# Editing an antibody Fv against Rhizobium MutT

The target is the Rhizobium 8-oxo-dGTP pyrophosphatase MutT, of the NUDIX family: MLQDRSQPEAPAGVDDVHQAGAVCLRRDRKGQIRVLLVGSRRSGRWGLPKGHIEPGENSRTAAQREAFEEAGVTGVVSEEVFGTFTYFKDGSRNRYRVKVHLLEALSVAESFPEKSVRKTRWFSMKGAIREAAQPGLQKLLQKLL

The starting Fv (chains H: and L:, each numbered sequentially; target residues have no prefix): VH: QVQLQESGPGLVKPSETLSLTCTVSGFSLVVSKAHWVRQAPGKGLEWLGVIKYLGLTTYNTPFTSRLTISVDTSKNQFSLKLSSVTAADTAVYYCARERSKYLDHWGQGTLVTVSS VL: EIVLTQSPDFQSVTPKEKVTITCRASQSVGSNLHWYQQKPDQSPKLLIKHASTLQSGIPSRFSGSGSGTDFTLTINSLEAEDAATYYCQQGYSELFTFGQGTKLEIK

Modelled complex:
């Protein structure tokens, strides 16, 4: 069960794991905004493309990389962090802190590293808010309404 | 390289609608915020409003009934329409990009004169 | 509406002197106070962001300080090219406002 918590310092004995993720946006043929979600590897629960920030990366670079690796999406990533959310994974002592950038999707590759292990789908904004598994992600997406 | 460029008619008659376009390059209006600011001759800067993500807008209070800001993301352009203009609307009009609540890049500005 | 009041409105100054310009907000804006320089017939240029952070490319003789309601822009050792009008701007509110401006001239 993933949980969101407000943004205080991590409790004693709990380390933050720093991740970055992307809200990939595009317009459909009718001009409506679509938001990309990806399914988690094990349960298929909908969330953002996201992952650990690697040595030598900032959150923007990591968000761009994860969007491609998990969903094949390439585009223009916002220079600033749009927002953050936290969650816990089952069986982990770590709190995951995700810095989220907006990404204007310009292309979606047919081949990309995680194509075979993750489902992807473009949702309406309201659909993405409803289907996102993490409560913190739902709150973050509501800022785009 | 971030650039903003205002364009539109330099002369508008009283009671008509002032219409300007800002063309941007080097950043995306889909994932950025952009503003209109004006400056009457010899006067200070006056904030007009902002276009935000997904075309949402906020306008300075005195302008809420006359001002419309809109975006065409496919052209990387956003626009200003100010209705029912008077001589008091004569100003240089600037568009500008927001970063973290400040305006880091500005267009060159375009003078609009409201005159009979 | 958050009103920003600058002081002075106008100042005639001698080169190499220290110049101080103040901006007072009608309510707290935290550190969301930014400074711009505008030379005649030019667009405003960002100098200081978030009260005290110097924008890239701006000479180190410019500095900013303050938080809450009282803010200061300082020019150490004024140069002739610094003759301009200076504006503060708050971004604490979604409704941005500017100070009325401070014009600096060289004696």
């Amino acid at each position: 069960m993933l949980q969101d918590r407000s943004q205080p310092e991590a409790p004693a004995g709990v380390d933050d794991v720093h991740q970055a993720g992307a809200v990939c946006l595009r317009r459909d043929r009718k001009g409506q905004i679509r938001v990309l979600l990806v399914g988690s590897r094990r349960s298929g629960r909908w969330g953002l493309p996201k992952g650990h920030i690697e040595p030598g990366e900032n959150s923007r670079t990591a968000a761009q990389r994860e969007a491609f690796e998990e969903a094949g999406v390439t585009g223009v990533v916002s220079e600033e962090v749009f927002g953050t959310f936290t969650y816990f994974k089952d069986g982990s002592r770590n709190r995951y802190r995700v810095k989220v950038h907006l990404l204007e999707a310009l292309s979606v590759a047919e081949s990309f590293p995680e194509k075979s292990v993750r489902k992807t789908r473009w949702f309406s904004m309201k659909g993405a808010i409803r289907e996102a598994a993490q409560p913190g992600l739902q709150k973050l997406l509501q800022k785009l309404l | 390289q971030v650039q903003l460029q205002e364009s539109g008619p330099g002369l508008v008659k009283p009671s008509e609608t002032l219409s300007l376009t800002c063309t941007v390059s080097g950043f995306s209006l889909v994932v950025s915020k952009a503003h209109w600011v004006r400056q009457a001759p010899g006067k200070g800067l006056e904030w007009l409003g902002v276009i935000k993500y997904l075309g949402l807008t906020t306008y300075n209070t005195p302008f809420t009934s006359r001002l419309t800001i809109s975006v065409d993301t496919s052209k990387n352009q956003f626009s200003l329409k100010l209705s029912s203009v008077t001589a008091a609307d004569t100003a240089v009009y600037y568009c500008a990009r927001e970063r973290s609540k400040y305006l880091d890049h500005w267009g060159q500005g375009t003078l609009v004169t409201v005159s009979s | 509406e958050i009103v920003l009041t600058q002081s002075p409105d106008f100042q005639s100054v001698t080169p190499k002197e220290k110049v101080t310009i103040t901006c007072r907000a009608s309510q707290s804006v935290g550190s969301n106070l930014h400074w711009y320089q505008q030379k005649p017939d030019q667009s405003p240029k960002l100098l200081i962001k978030h009260a005290s952070t110097l924008q890239s490319g701006i000479p180190s003789r410019f500095s900013g300080s303050g938080s809450g309601t009282d803010f200061t822009l300082t020019i150490n050792s004024l140069e002739a090219e610094d003759a301009a009008t200076y504006y503060c701007q708050q971004g604490y509110s979604e409704l941005f406002t500017f100070g009325q401006g401070t014009k600096l001239e060289i004696k």

All structures and binding outcomes here come from computation, and none has been measured.

## H:S28N and H:V31N

H:S28 touches V76 and hydrogen-bonds to E104, while H:V31 rests against S78, L102, L103 and E104. Asparagine at both CDR-H1 positions brings a large predicted loss. No reliable pose emerges, possibly because an amide suits the partly nonpolar site around L102 poorly.

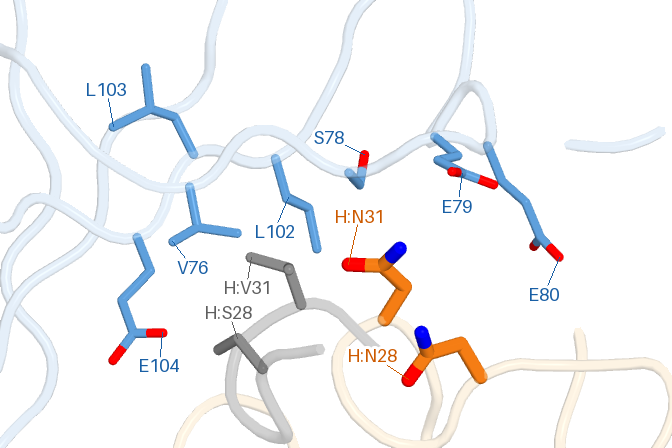
H:S28N and H:V31N near V76, L102 and E104, with old side chains gray, new ones orange and target residues blue. These views use one predicted model apiece and draw its polar contacts as dashes; some don't hold up in repeat predictions, and the text doesn't count them.

## H:V31T and H:R99W

H:V31 sits against the L102–E104 strand, and H:R99 in CDR-H3 forms salt bridges with E79 and E80. The variant is a far poorer predicted binder, with no dependable placement. Threonine keeps valine's shape but adds polarity, which may hurt, as may tryptophan's bulk.

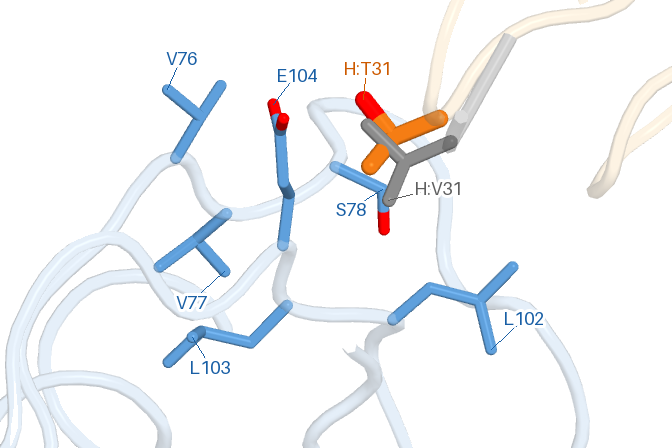
H:V31T beside V76, S78 and L102.

## H:S28M, H:L54N and H:S100G

H:S28 contacts V76 and E104, H:L54 in CDR-H2 lies against I33 and L144, and H:S100 hydrogen-bonds to E80. Predicted binding is about unchanged, so the starting design stays. In a different pose, H:M28 reaches L25, R26, I33 and E104. That may offset H:N54 losing steady contact and H:G100 only grazing E79.

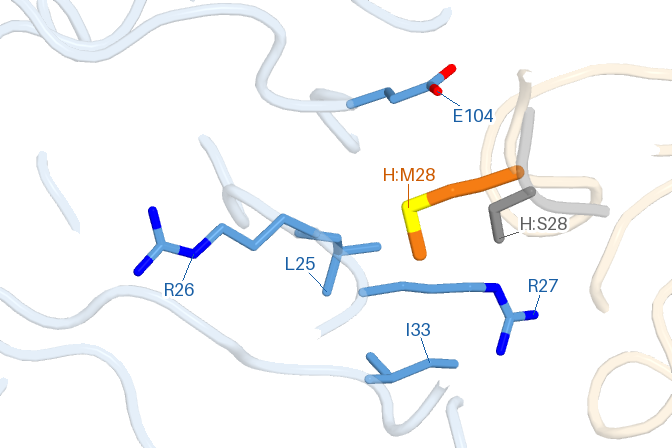
H:S28M near L25, I33 and E104, with the old binder overlaid on the new pose.

## H:V31I and H:R99L

H:V31 contacts S78 and L102–E104, while H:R99 pairs with the loop glutamates E79 and E80. The modelled interface improves greatly, making this the best design so far.

H:I31 keeps valine's contacts and adds V76 and V77, suggesting that its extra carbon fills the site better. H:L99 gives up both salt bridges but still touches E80, and H:L54 picks up M125. Exposed salt bridges often contribute little, though neither edit can be credited alone.

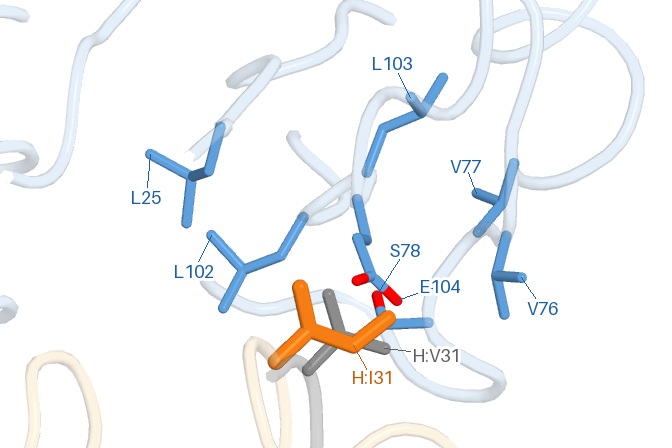
H:V31I among V76, V77, S78 and L102.

## H:V30H and H:R97K

H:V30 leans on E104, and H:R97 in CDR-H3 makes a salt bridge with E79. The pair is computed to be strongly unfavorable, leaving the pose uncertain. Histidine may be too polar here, or lysine may fail to match arginine's reach and hydrogen bonding.

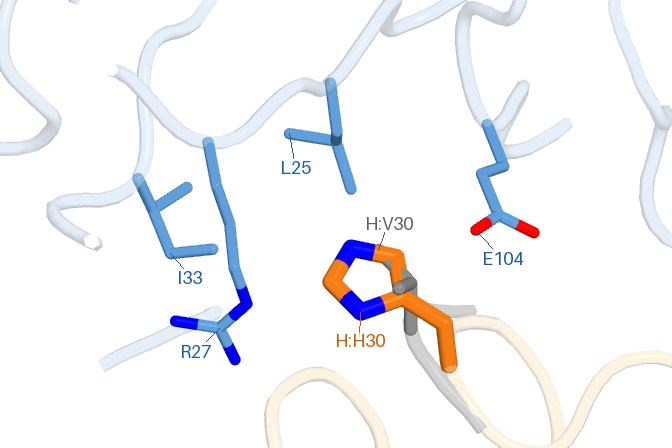
H:V30H near L25, R27, I33 and E104.

## H:Y53T

H:Y53 in CDR-H2 nestles against F82, L102 and L144. Threonine gives a predicted loss. It only brushes L102 and L144, and H:L56 loses its packing against L145. The short side chain probably cannot cover this hydrophobic patch as the ring does.

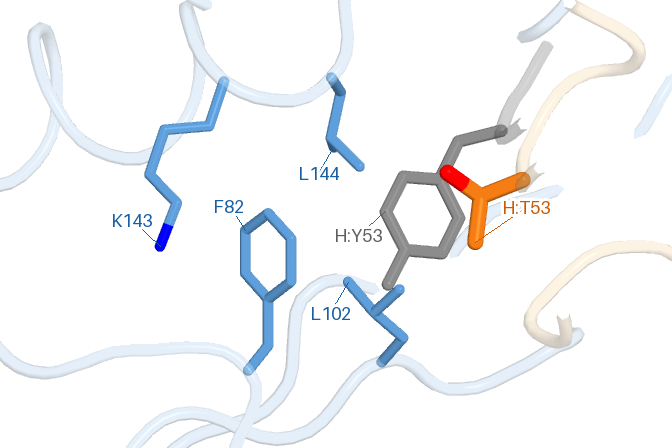
H:Y53T facing F82, L102 and L144.

## H:V30H and L:H50V

H:V30 touches E104, whereas L:H50 in CDR-L2 has no lasting target contact. By the model, this variant is much less likely to bind, and it has no trustworthy pose. A second setback with H:H30 casts suspicion on that histidine, although it is never tested alone.

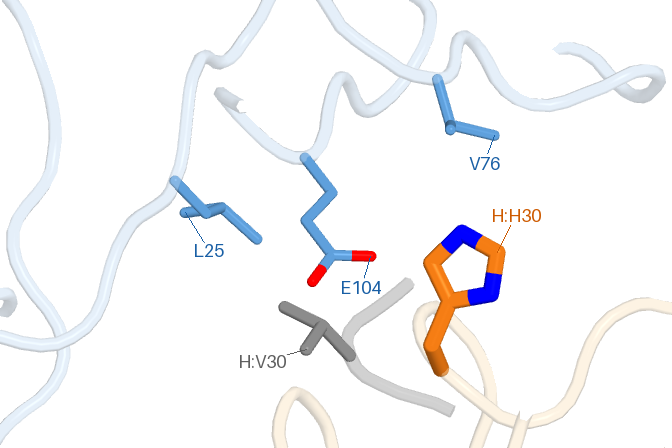
H:V30H beside L25, V76 and E104.

## H:L99R, H:S100F and L:L95P

H:L99 lies against E80, H:S100 hydrogen-bonds to it, and L:L95 in CDR-L3 makes no consistent contact. The predicted loss is large, and the model cannot place the Fv reliably. Phenylalanine may crowd the acidic loop, or proline may distort CDR-L3.

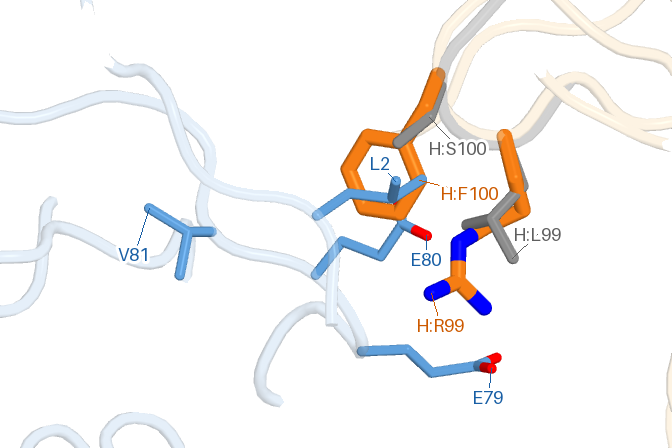
H:L99R and H:S100F near E79, E80 and V81, with the variant overlaid on the earlier pose.

## H:I31Q, H:Y53N and H:S100D

H:I31 spans V76–S78 and L102–E104, H:Y53 covers the F82 patch, and H:S100 bonds to E80. The result is a much poorer predicted binder, without a settled pose. Making two hydrophobic contacts polar at once is a plausible cause.

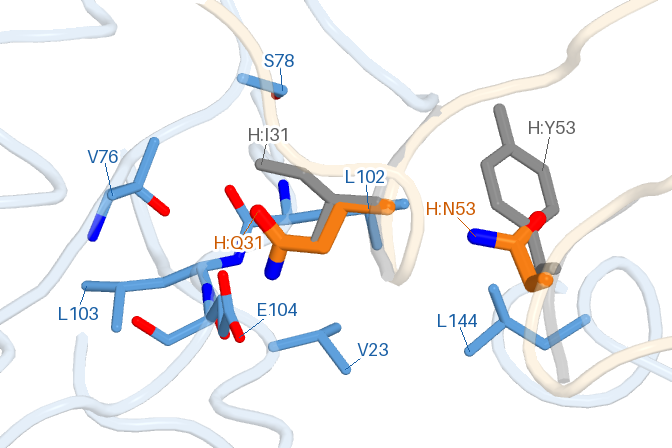
H:I31Q and H:Y53N near V76, L102 and L144, with the variant overlaid on the earlier pose.

## H:S28E, H:Y53N and H:L99F

H:S28 contacts V76 and E104, H:Y53 meets F82, L102 and L144, and H:L99 touches E80. Together the edits are computed to be highly unfavorable. No clear pose remains to explain this, but the lost tyrosine ring and a new negative charge near E104 are both suspects.

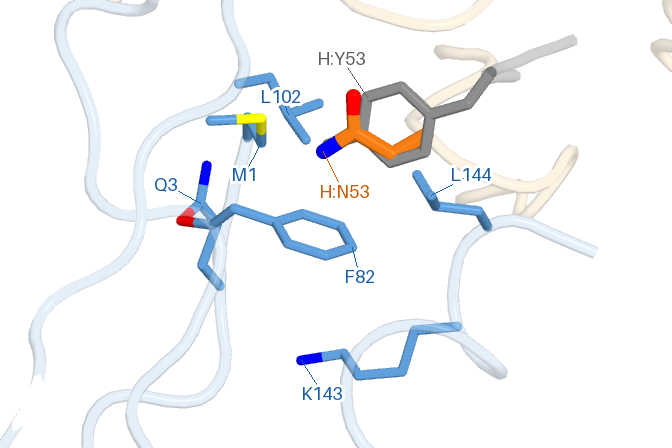
H:Y53N facing F82, L102 and L144.

## H:V30F

H:V30 in CDR-H1 contacts only E104. Phenylalanine yields a predicted gain and is carried forward. The ring retains E104 and adds L25, R26, R27 and I33. Covering these strand residues probably outweighs two lost contacts, H:L54 with M125 and the hydrogen bond from H:T73 to R27.

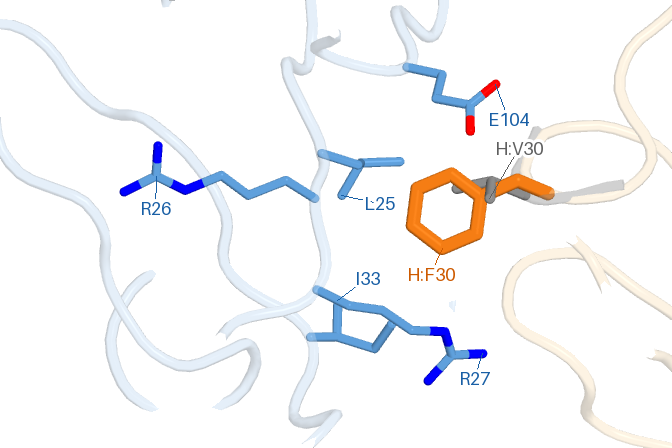
H:V30F among L25, R26, R27, I33 and E104.

## H:S28Y and H:S100K

H:S28 touches V76 and hydrogen-bonds to E104, while H:S100 hydrogen-bonds to E80. The modelled interface deteriorates sharply. H:Y28 keeps V76 but loses the E104 bond, and H:K100 lies along E80 with a backbone hydrogen bond but no salt bridge. Losing the serine bonds may contribute, though the contacts hardly explain so large a drop.

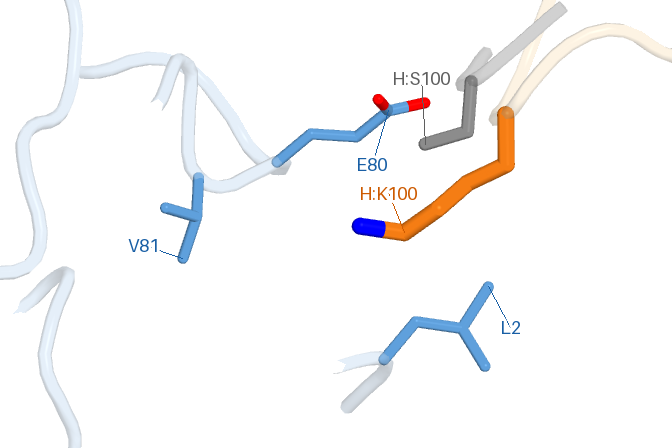
H:S100K beside L2, E80 and V81.

## H:F30W and H:L99R

H:F30 covers L25–R27, I33 and E104, and H:L99 rests on E80. The variant is less likely to bind, by the model. H:W30 touches the same residues and H:R99 regains both salt bridges, but H:L54 loses I33. The larger ring may displace that leucine, or the salt bridges may not repay the cost of shedding water.

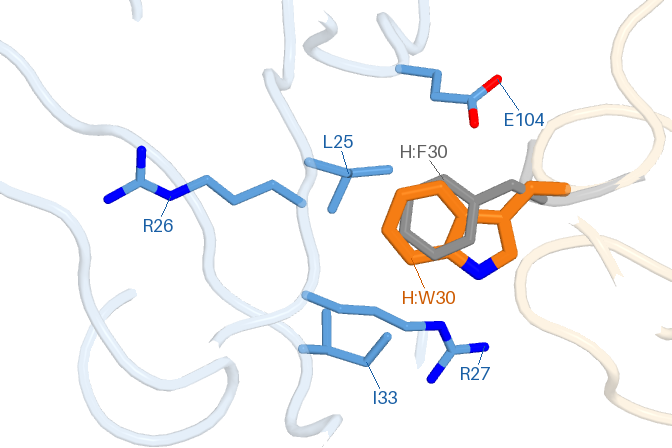
H:F30W against L25, R27 and I33.

## H:F30R, H:A34G and H:L99R

H:F30 occupies the patch around L25 and I33, H:A34 has no stable target contact, and H:L99 meets E80. A large predicted loss follows, with no convincing pose. Arginine may be a poor substitute for the nonpolar ring, and glycine could loosen CDR-H1.

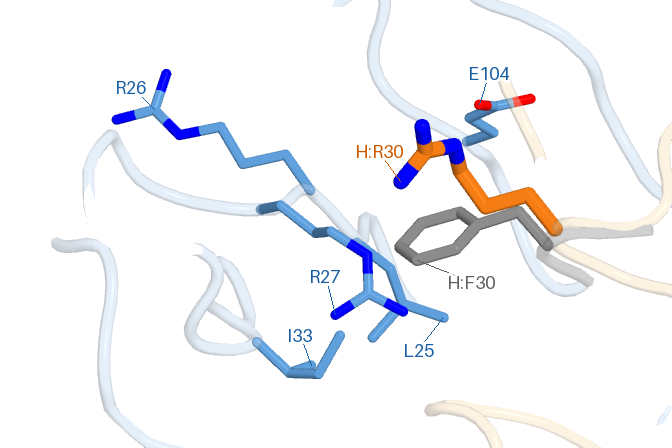
H:F30R near L25, R27 and I33, with the variant overlaid on the earlier pose.

## H:S28N, H:F30Y and H:R97H

H:S28 bonds to E104, H:F30 lies over L25 and I33, and H:R97 pairs with E79. The model finds this variant far less likely to bind and leaves its placement unresolved. Mostly neutral histidine probably cannot keep the salt bridge, though either CDR-H1 edit could also be responsible.

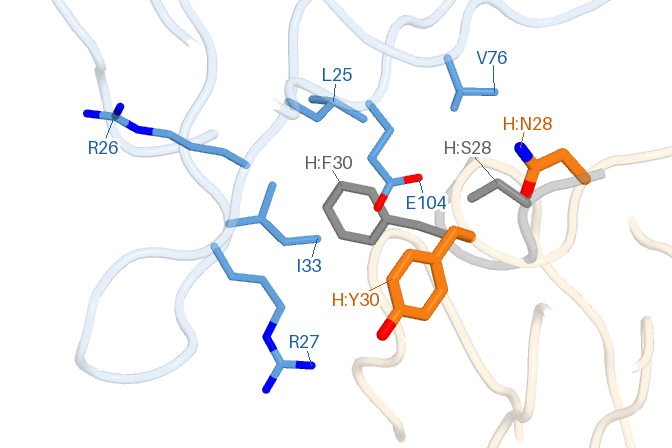
H:S28N and H:F30Y near L25, I33, V76 and E104.

## H:F30Y and H:L54F

H:F30 and H:L54 both touch I33, and the leucine also reaches L144. Enlarging both is computed to be very unfavorable, and no firm pose results. The rings may compete for space, or the tyrosine hydroxyl may lack a partner.

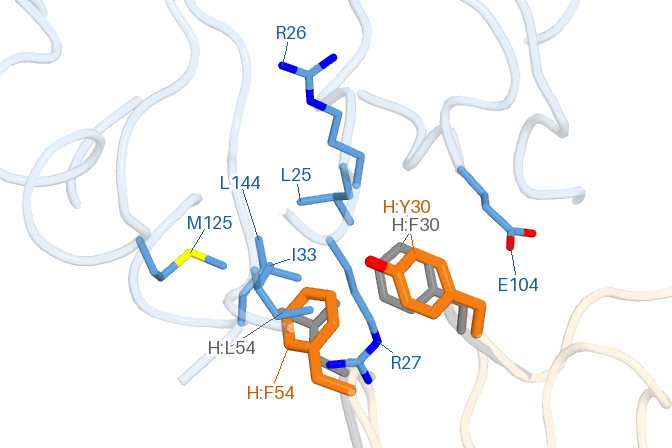
H:F30Y and H:L54F around I33, M125 and L144.

## H:L56R, H:S100E and H:Y102A

H:L56 in CDR-H2 grazes L144 and L145. In CDR-H3, H:S100 hydrogen-bonds to E80 and H:Y102 has no persistent target contact. This variant is a better predicted binder, and all three edits are kept.

H:R56 settles against L145, H:E100 holds E80 through a backbone hydrogen bond, and H:A102 still makes no steady contact. H:Y53 gains a hydrogen bond to E80. That bond and the firmer L145 contact may explain the gain, but no edit is isolated.

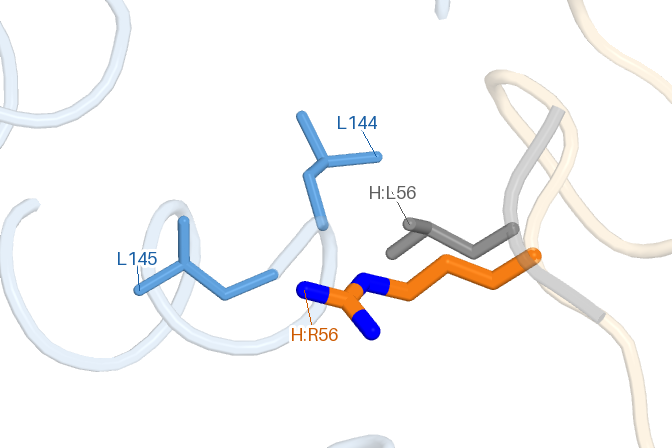
H:L56R beside L144 and L145.

## The resulting design

The overall best is a far better predicted binder than the start and has a confidently modelled interface. It carries H:V30F, H:V31I, H:L56R, H:R99L, H:S100E and H:Y102A.

Its sequence: VH: QVQLQESGPGLVKPSETLSLTCTVSGFSLFISKAHWVRQAPGKGLEWLGVIKYLGRTTYNTPFTSRLTISVDTSKNQFSLKLSSVTAADTAVYYCARELEKALDHWGQGTLVTVSS VL: EIVLTQSPDFQSVTPKEKVTITCRASQSVGSNLHWYQQKPDQSPKLLIKHASTLQSGIPSRFSGSGSGTDFTLTINSLEAEDAATYYCQQGYSELFTFGQGTKLEIK

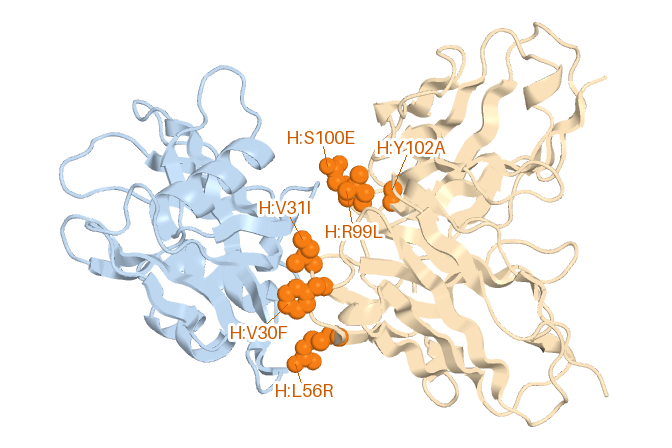
The whole final complex, with the target pale blue, the binder pale orange and side chains that differ from the start as orange spheres.

## What this target wants from a binder

The predictions favor a heavy-chain interface built on hydrophobic contacts: phenylalanine at H:30 over L25–R27 and I33, isoleucine at H:31 between V76 and L102, and tyrosine at H:53 against F82, L102 and L144. Single edits support H:F30 and H:Y53, while the other preferences are inferred from combinations.

Around this core, the favored design keeps a small hydrogen-bonding serine at H:28 for E104, leucine at H:54 for I33 and L144, and arginine at H:97 for E79, with H:R56 reaching L145. The acidic loop does not appear to need more positive charge, since leucine at H:99 and serine or glutamate at H:100 are accommodated.

The predictions argue against polar residues at H:31, small ones at H:53, and histidine, arginine or tyrosine at H:30. They also suggest caution about replacing H:R97, or trading nonpolar packing for extra salt bridges.